# A nanobody against an anti-sigma factor antagonist

The starting design is a nanobody set against a largely helical face of an anti-sigma factor antagonist from Actinomycetota. Every structure and binding outcome here is a computational estimate, and none has been measured.

Target: MTGPTNDDSVTVDLDGDVIVVHGDIDMAGGPVLEAAMLQQEEQDPDGDRPLVIDLGDVSFIDSSGLRSLLGAGRRARARGSEVVLRRVGSEVARLLDITGTTSQFVIESHRG

Starting design: EVQLVESGGGLVQAGGSLRLSCVASGITFGDDLMAWYRQPPGNERDWVATILDEEEYEADSVKGRFTVSRDNAKNTLYLQMNSLEPEDTATYYCWDVDHKIWGQGTLVTVSS

The two are predicted to dock like this:
Amino acid sequence: MTGPTNDDSVTVDLDGDVIVVHGDIDMAGGPVLEAAMLQQEEQDPDGDRPLVIDLGDVSFIDSSGLRSLLGAGRRARARGSEVVLRRVGSEVARLLDITGTTSQFVIESHRG
Amino acid sequence: EVQLVESGGGLVQAGGSLRLSCVASGITFGDDLMAWYRQPPGNERDWVATILDEEEYEADSVKGRFTVSRDNAKNTLYLQMNSLEPEDTATYYCWDVDHKIWGQGTLVTVSS
């Protein structure tokens, strides 16, 4: 996947309303995802639909990336909505588990 | 030398309260993603609570009884534990998720 990012570590596409992430959600990639989430949130200020993020092409996330996701979760709940994570891989699942933050999201497990 | 040092543990009667402190030295943890874990005797570490900025996330077993806070001026993370139960007996650890550093632990014993 070729994207306009300078560090080539992450790209974000839209499949309808779904944010599809490719690459690593780290210090470089987190802001890219954050911008995409904020843009989608702006188009649904009343929280009529969940914010859906497809992580099937994400093999790594660190605490920087988790900050972005948790921020989105907080904003969604403030609007009476939720964040849905699709195709969560083992590394993302592990970080959510060890920080105890899995319950902040709706997890759609589509392994494999 | 970078260290996290927990304190405030001790022996307390069921129904009692304790406040644990975790003081960082060698770093300023600022807005780091921080967590509390506990290790009951003879068992693995279990997640207790996570704090990001002013938002806290708590395990169901402690929800409504424990509160996490931080005082950046003192470079200190707190865990306020109320309505303690014998099942809360454990060594409590703070963890700086961003710097990947654990404290040495402080023992809490809750007696009937």

Numbering is sequential along each chain, not by an antibody scheme. CDR1 meets the target's L66 and R67, CDR2 reaches L70, R74 and Q104, and CDR3 touches S63, R67, I98 and T99. The binder's Y37, W47 and T50 hydrogen-bond to the target's backbone at I98 and T99. Each design is compared with the parent sequence, the best so far.

## The three loops

The binder's L33 rests on the target's L66, and its L52 on R67 and L70. Does L33S/L52F give the target a stronger predicted partner?

Prediction: No, a far weaker one. No reliable pose emerges. Serine may be too small and polar to cover L66, though either mutation could be responsible.

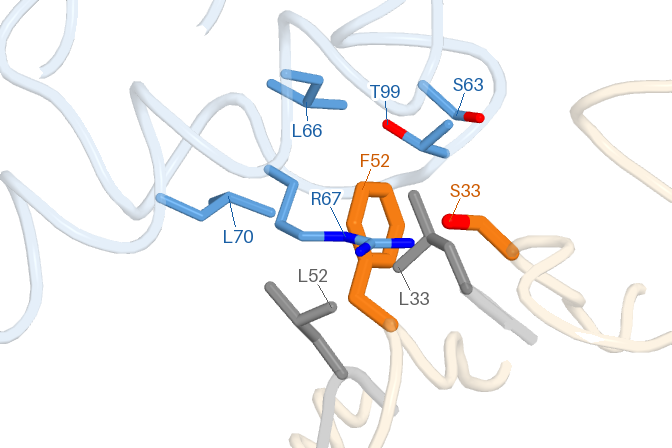
L33S/L52F near the target's L66, R67 and L70, with old side chains gray, new ones orange and target residues blue. The close-ups each come from a single predicted structure, whose polar contacts are dashed; the description keeps to bonds found in a majority of the models.

The binder's Y57 lies against the target's L70 and Q104, and its W95 against I98. What is the binding outcome of Y57T/W95Y?

Prediction: No meaningful shift, so the parent sequence stays. The binder repositions: T57 meets the target's I98 and T99, Y95 finds no steady contact, and Y37 and W47 lose their backbone hydrogen bonds. Gains and losses apparently cancel.

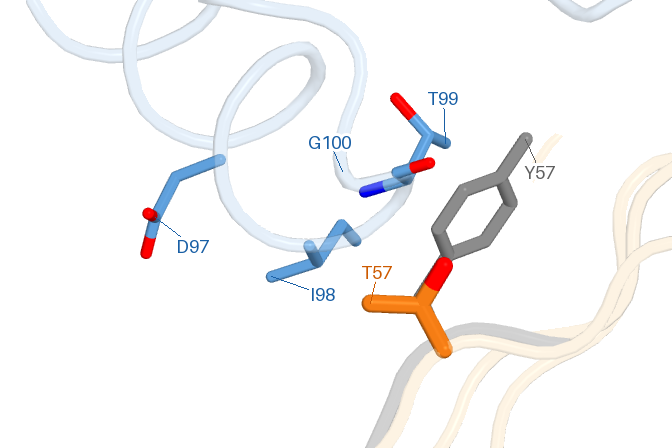
Y57T near the target's I98 and T99, with the old binder overlaid on the new pose.

Would you expect L33W/L52D, replacing the leucines that cover the target's L66, R67 and L70, to loosen the hold?

Prediction: Yes, greatly. The binder's placement becomes uncertain. Tryptophan may crowd L66, while aspartate offers L70 little nonpolar surface.

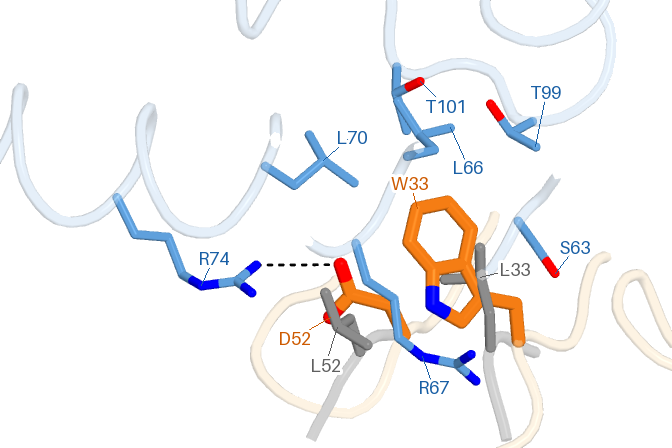
L33W/L52D beside the target's L66, R67 and L70.

The binder's D98 hydrogen-bonds to the target's S63 and forms a salt bridge with R67, while Y57 covers L70 and Q104. Does Y57N/D98W make a stronger predicted partner?

Prediction: No, a much weaker one, without a dependable pose. Tryptophan cannot pair with arginine's charge as aspartate does, which may explain part of the loss.

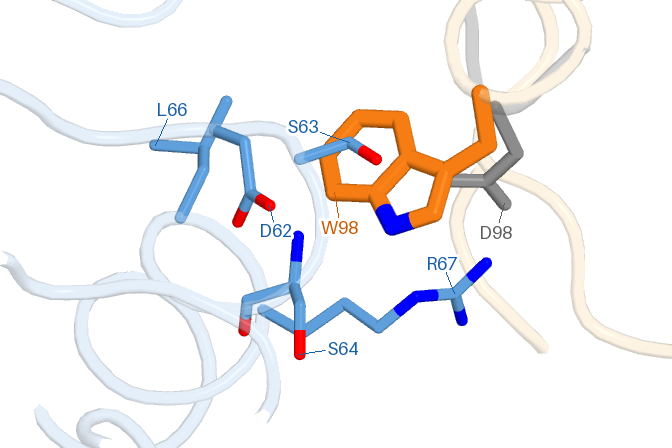
D98W near the target's S63 and R67, overlaid on the earlier pose.

## CDR2 and its neighbours

The backbone of the binder's D31 hydrogen-bonds to the target's R67, and Y57 still meets L70 and Q104. What comes of D31E/Y57F?

Prediction: No meaningful change, and neither is kept. E31 adds a salt bridge to R67 and F57 also reaches T101, but the binder's V97 leaves T99. The tyrosine hydroxyl seems dispensable.

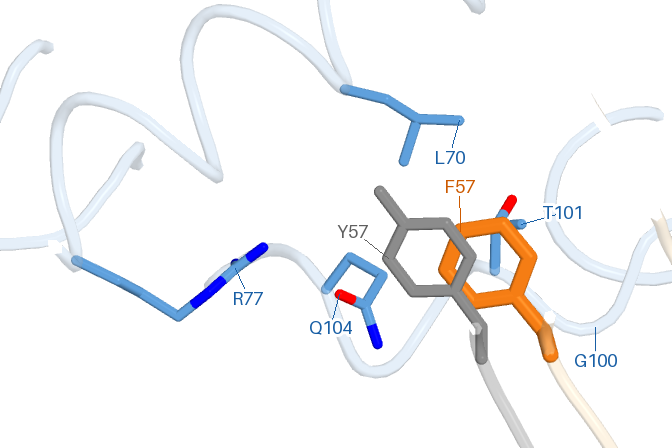
Y57F among the target's L70, T101 and Q104.

The binder's T50 hydrogen-bonds to the backbone of the target's T99, and L52 touches R67 and L70. Would you expect T50D/L52F to loosen the hold?

Prediction: Yes, sharply, with no clear pose. Aspartate may put a poorly solvated charge where a small hydroxyl fits, although phenylalanine's share is unknown.

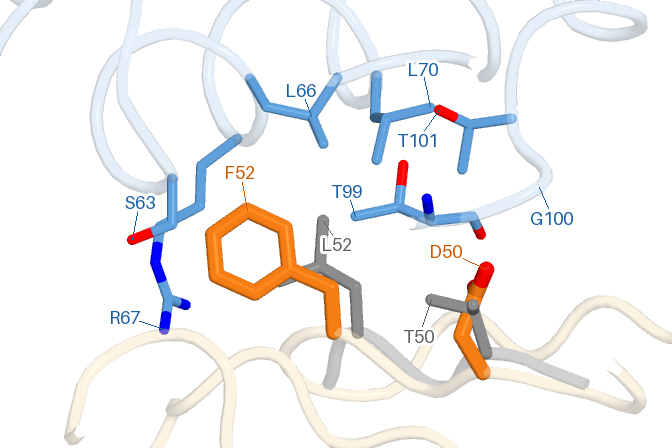
T50D/L52F near the target's R67, L70 and T99, overlaid on the earlier pose.

The binder's E55 leans on the target's R74, and Y57 on L70 and Q104. Does E55R/Y57M yield a stronger predicted partner?

Prediction: No, a far weaker one. Its position is unresolved. Repulsion between the new arginine and the target's R74 and R77 is a plausible cause.

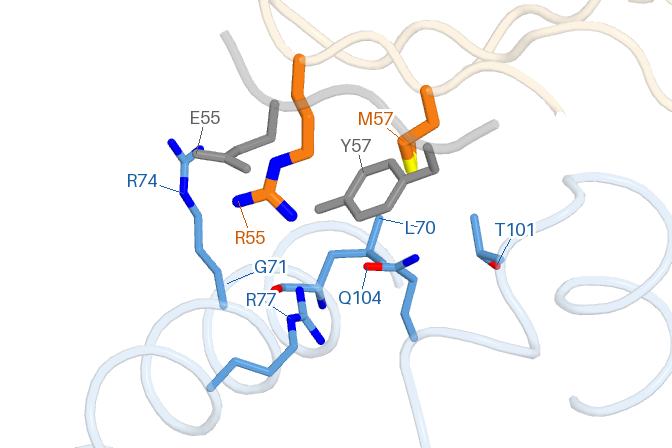
E55R/Y57M near the target's L70, R74, R77 and Q104.

The binder's L52 touches the target's R67 and L70, while its H99 has no steady contact. What is the outcome of L52W/H99N?

Prediction: An improvement, and this becomes the parent sequence. W52 spans R67, L70, G71 and R74, while N99 stays unengaged and D31 loses its backbone hydrogen bond. The broad ring probably helps by covering more helix, though the two mutations are not tested separately.

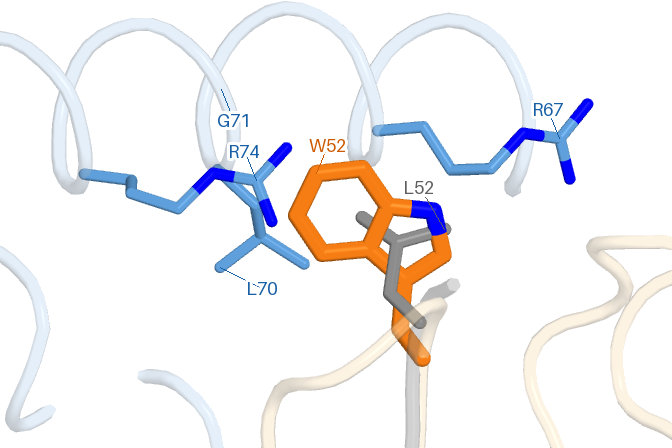
L52W against the target's R67, L70, G71 and R74.

With the binder's W52 covering that stretch and W95 on the target's I98, would you expect W52E/W95S to loosen the hold?

Prediction: Yes, considerably. E52 still touches R67 and L70 and forms a salt bridge with R74, but the binder's D53 loses its own bridge there, and S95 has no steady contact. Swapping bridges seems poor compensation for two large rings.

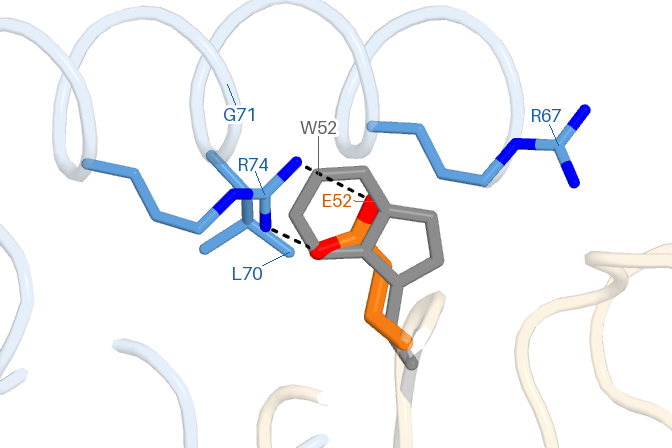
W52E beside the target's R67, L70, G71 and R74.

## Along the arginine-bearing helix

The binder's L33 now touches the target's S63, L66 and R67, while E54 has no lasting contact. Does L33I/E54T give a stronger predicted partner?

Prediction: Yes, a stronger one, and both mutations carry forward. I33 stays against L66 and R67, and T54 hydrogen-bonds to R74. That bond or isoleucine's branched shape could account for the gain.

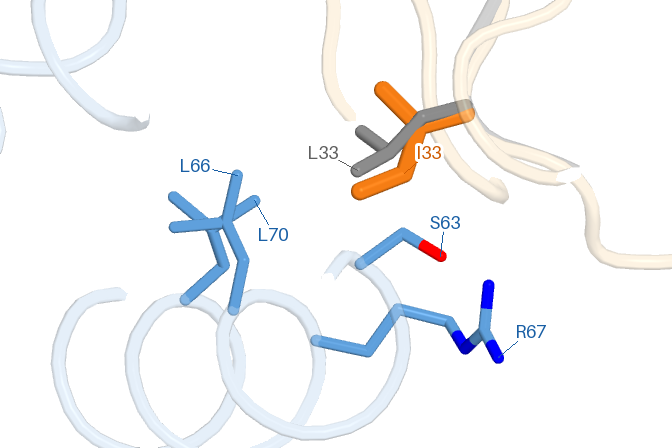
L33I beside the target's S63, L66 and R67.

The binder's T54 bonds to the target's R74, while E55 rests on R74 and pairs with R77. What comes of T54I/E55K?

Prediction: A large reduction in binding. The pose moves, neither new residue holds a contact, and the binder's W52 and D53 lose R74. Isoleucine lacks the hydroxyl, and lysine is probably repelled by the arginines.

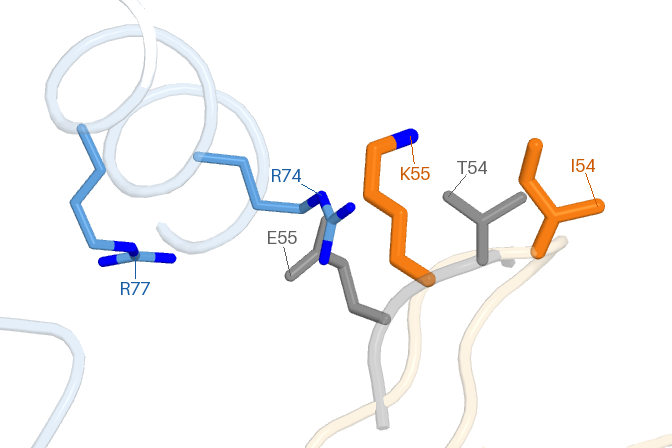
T54I/E55K near the target's R74 and R77.

The binder's W52 spans the target's R67, L70, G71 and R74, and T54 bonds to R74. Would you expect W52D/T54D to loosen the hold?

Prediction: Yes, greatly. D52 touches only L70, D54 has no steady partner, and the binder's D31 and D53 lose their salt bridges. Even near arginines, extra negative charge apparently cannot replace a well-fitting surface.

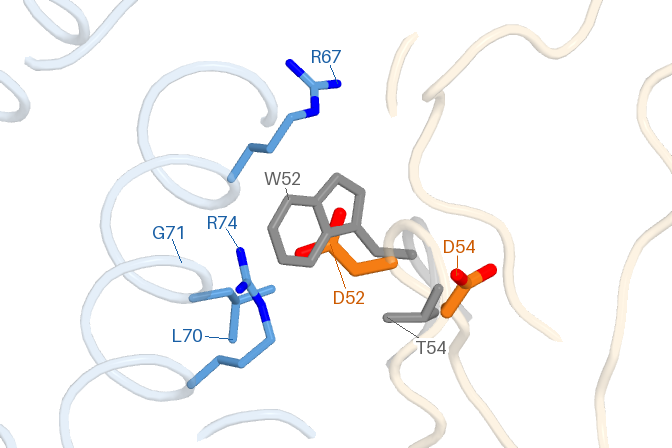
W52D/T54D near the target's R67, L70 and R74.

The binder's T50 bonds to the target's T99 backbone, and D98 to S63 and R67. Does T50D/D98R make a stronger predicted partner?

Prediction: No, a far weaker one, with no trustworthy pose. R98 would face the like charge of R67, and D50 may disturb the backbone contact.

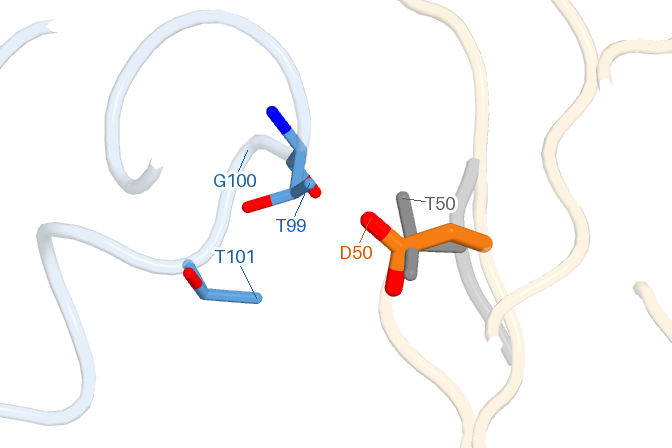
T50D near the target's T99, G100 and T101, overlaid on the earlier pose.

The binder's I33 covers the target's L66 and R67, while E55 meets R74 and R77. What is the outcome of I33S/E55W?

Prediction: A large reduction, leaving the binding arrangement unclear. Giving up both nonpolar cover and a salt bridge is the likely cost.

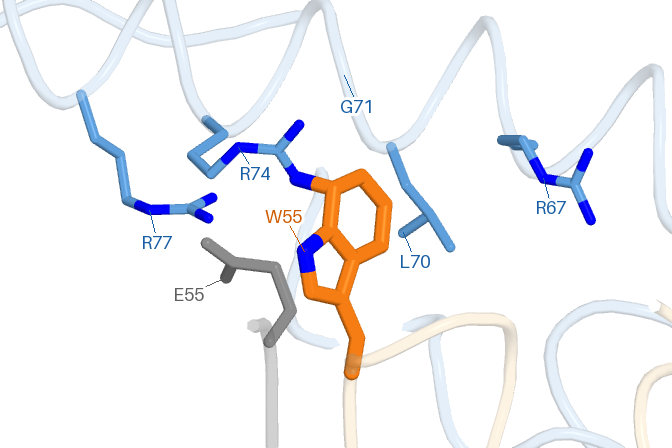
E55W near the target's R74 and R77.

## Around the target's T99 and G100

The binder's V97 sits against the target's T99, and T54 bonds to R74. Would you expect T54D/V97S to loosen the hold?

Prediction: Yes, it loosens. D54 forms a salt bridge with R74 and S97 bonds to S63, but the binder's W47 loses T99 and D98 loses its bond to S63. The new polar contacts seem not to repay those losses.

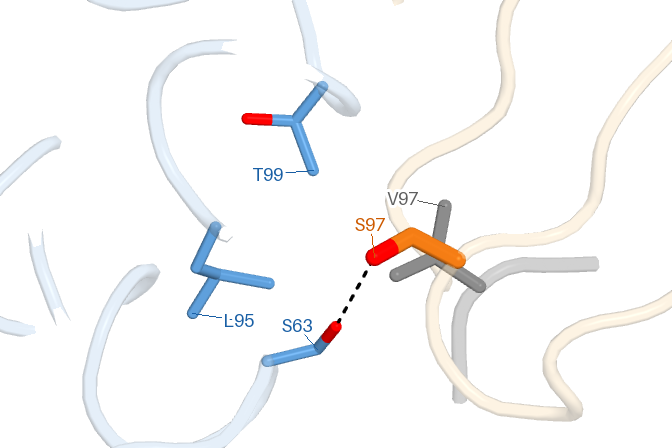
V97S near the target's S63, L95 and T99.

The binder's Y57 now lies on the target's T101 and Q104, while K100 has no steady contact. Does Y57V/K100D give a stronger predicted partner?

Prediction: Yes, and it becomes the parent sequence. V57 only grazes the target's G100, S103 and Q104, and D100 remains unengaged. The binder's W52 trades R67, G71 and R74 for Q104. These contacts do not explain the gain, though a more negative binder may suit this arginine-rich face.

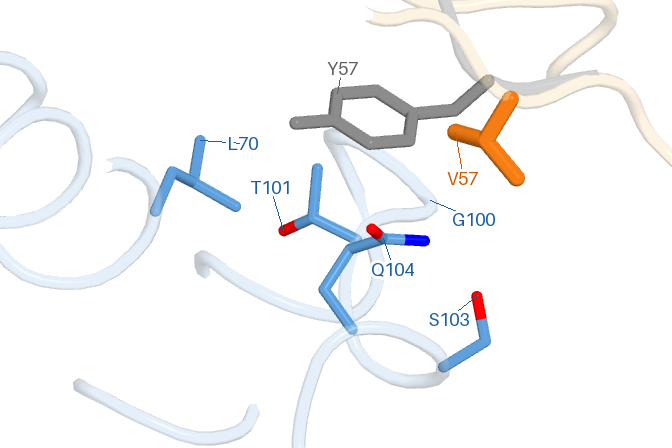
Y57V near the target's G100, S103 and Q104.

The binder's D31 holds the target's R67 by both backbone and charge, and T50 bonds to the T99 backbone. What comes of D31N/T50R?

Prediction: A large reduction, with no credible pose. Asparagine cannot form the salt bridge, and arginine is probably too bulky for threonine's place.

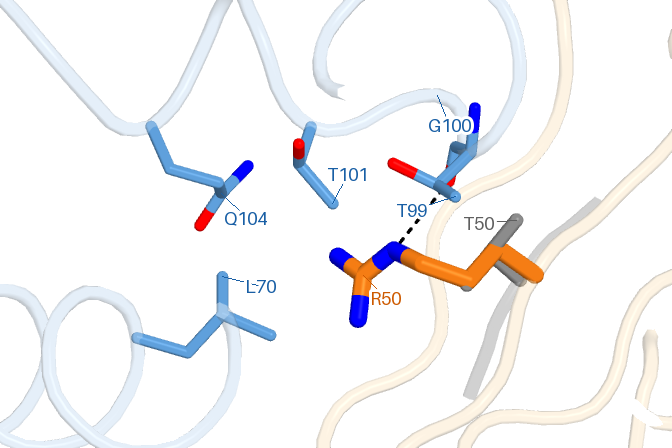
T50R near the target's L70, T99 and G100.

## The whole interface

The best design carries L33I/L52W/E54T/Y57V/H99N/K100D. It is predicted to bind far better than the start, with a confidently modelled interface.

Final design: EVQLVESGGGLVQAGGSLRLSCVASGITFGDDIMAWYRQPPGNERDWVATIWDTEEVEADSVKGRFTVSRDNAKNTLYLQMNSLEPEDTATYYCWDVDNDIWGQGTLVTVSS

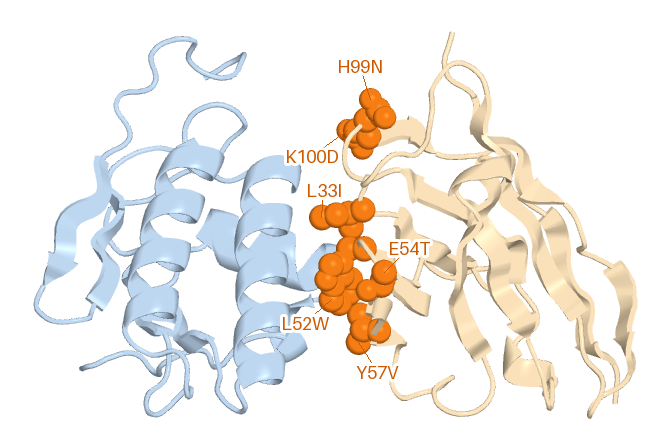
The final complex, with the target pale blue, the binder pale orange and the changed side chains as orange spheres.

Because mutations come in pairs, single-position preferences are inferences. The predictions favor nonpolar cover in the middle: isoleucine at binder position 33 over the target's L66, and tryptophan at 52 against L70, T101 and Q104. Around this they favor acids, with the binder's D31 and D98 facing R67, D53 facing R74, and E55 facing R77.

At the target's I98 and T99, they favor keeping the backbone hydrogen bonds from the binder's Y37, W47 and T50, with W95 and V97 supplying nonpolar contact. Position 57 need not be aromatic, and the best design has threonine at 54.

The predictions disfavor designs with charge at binder position 50, acids at 52, serine at 33, or positive residues at 55 or 98, opposite the target's arginines.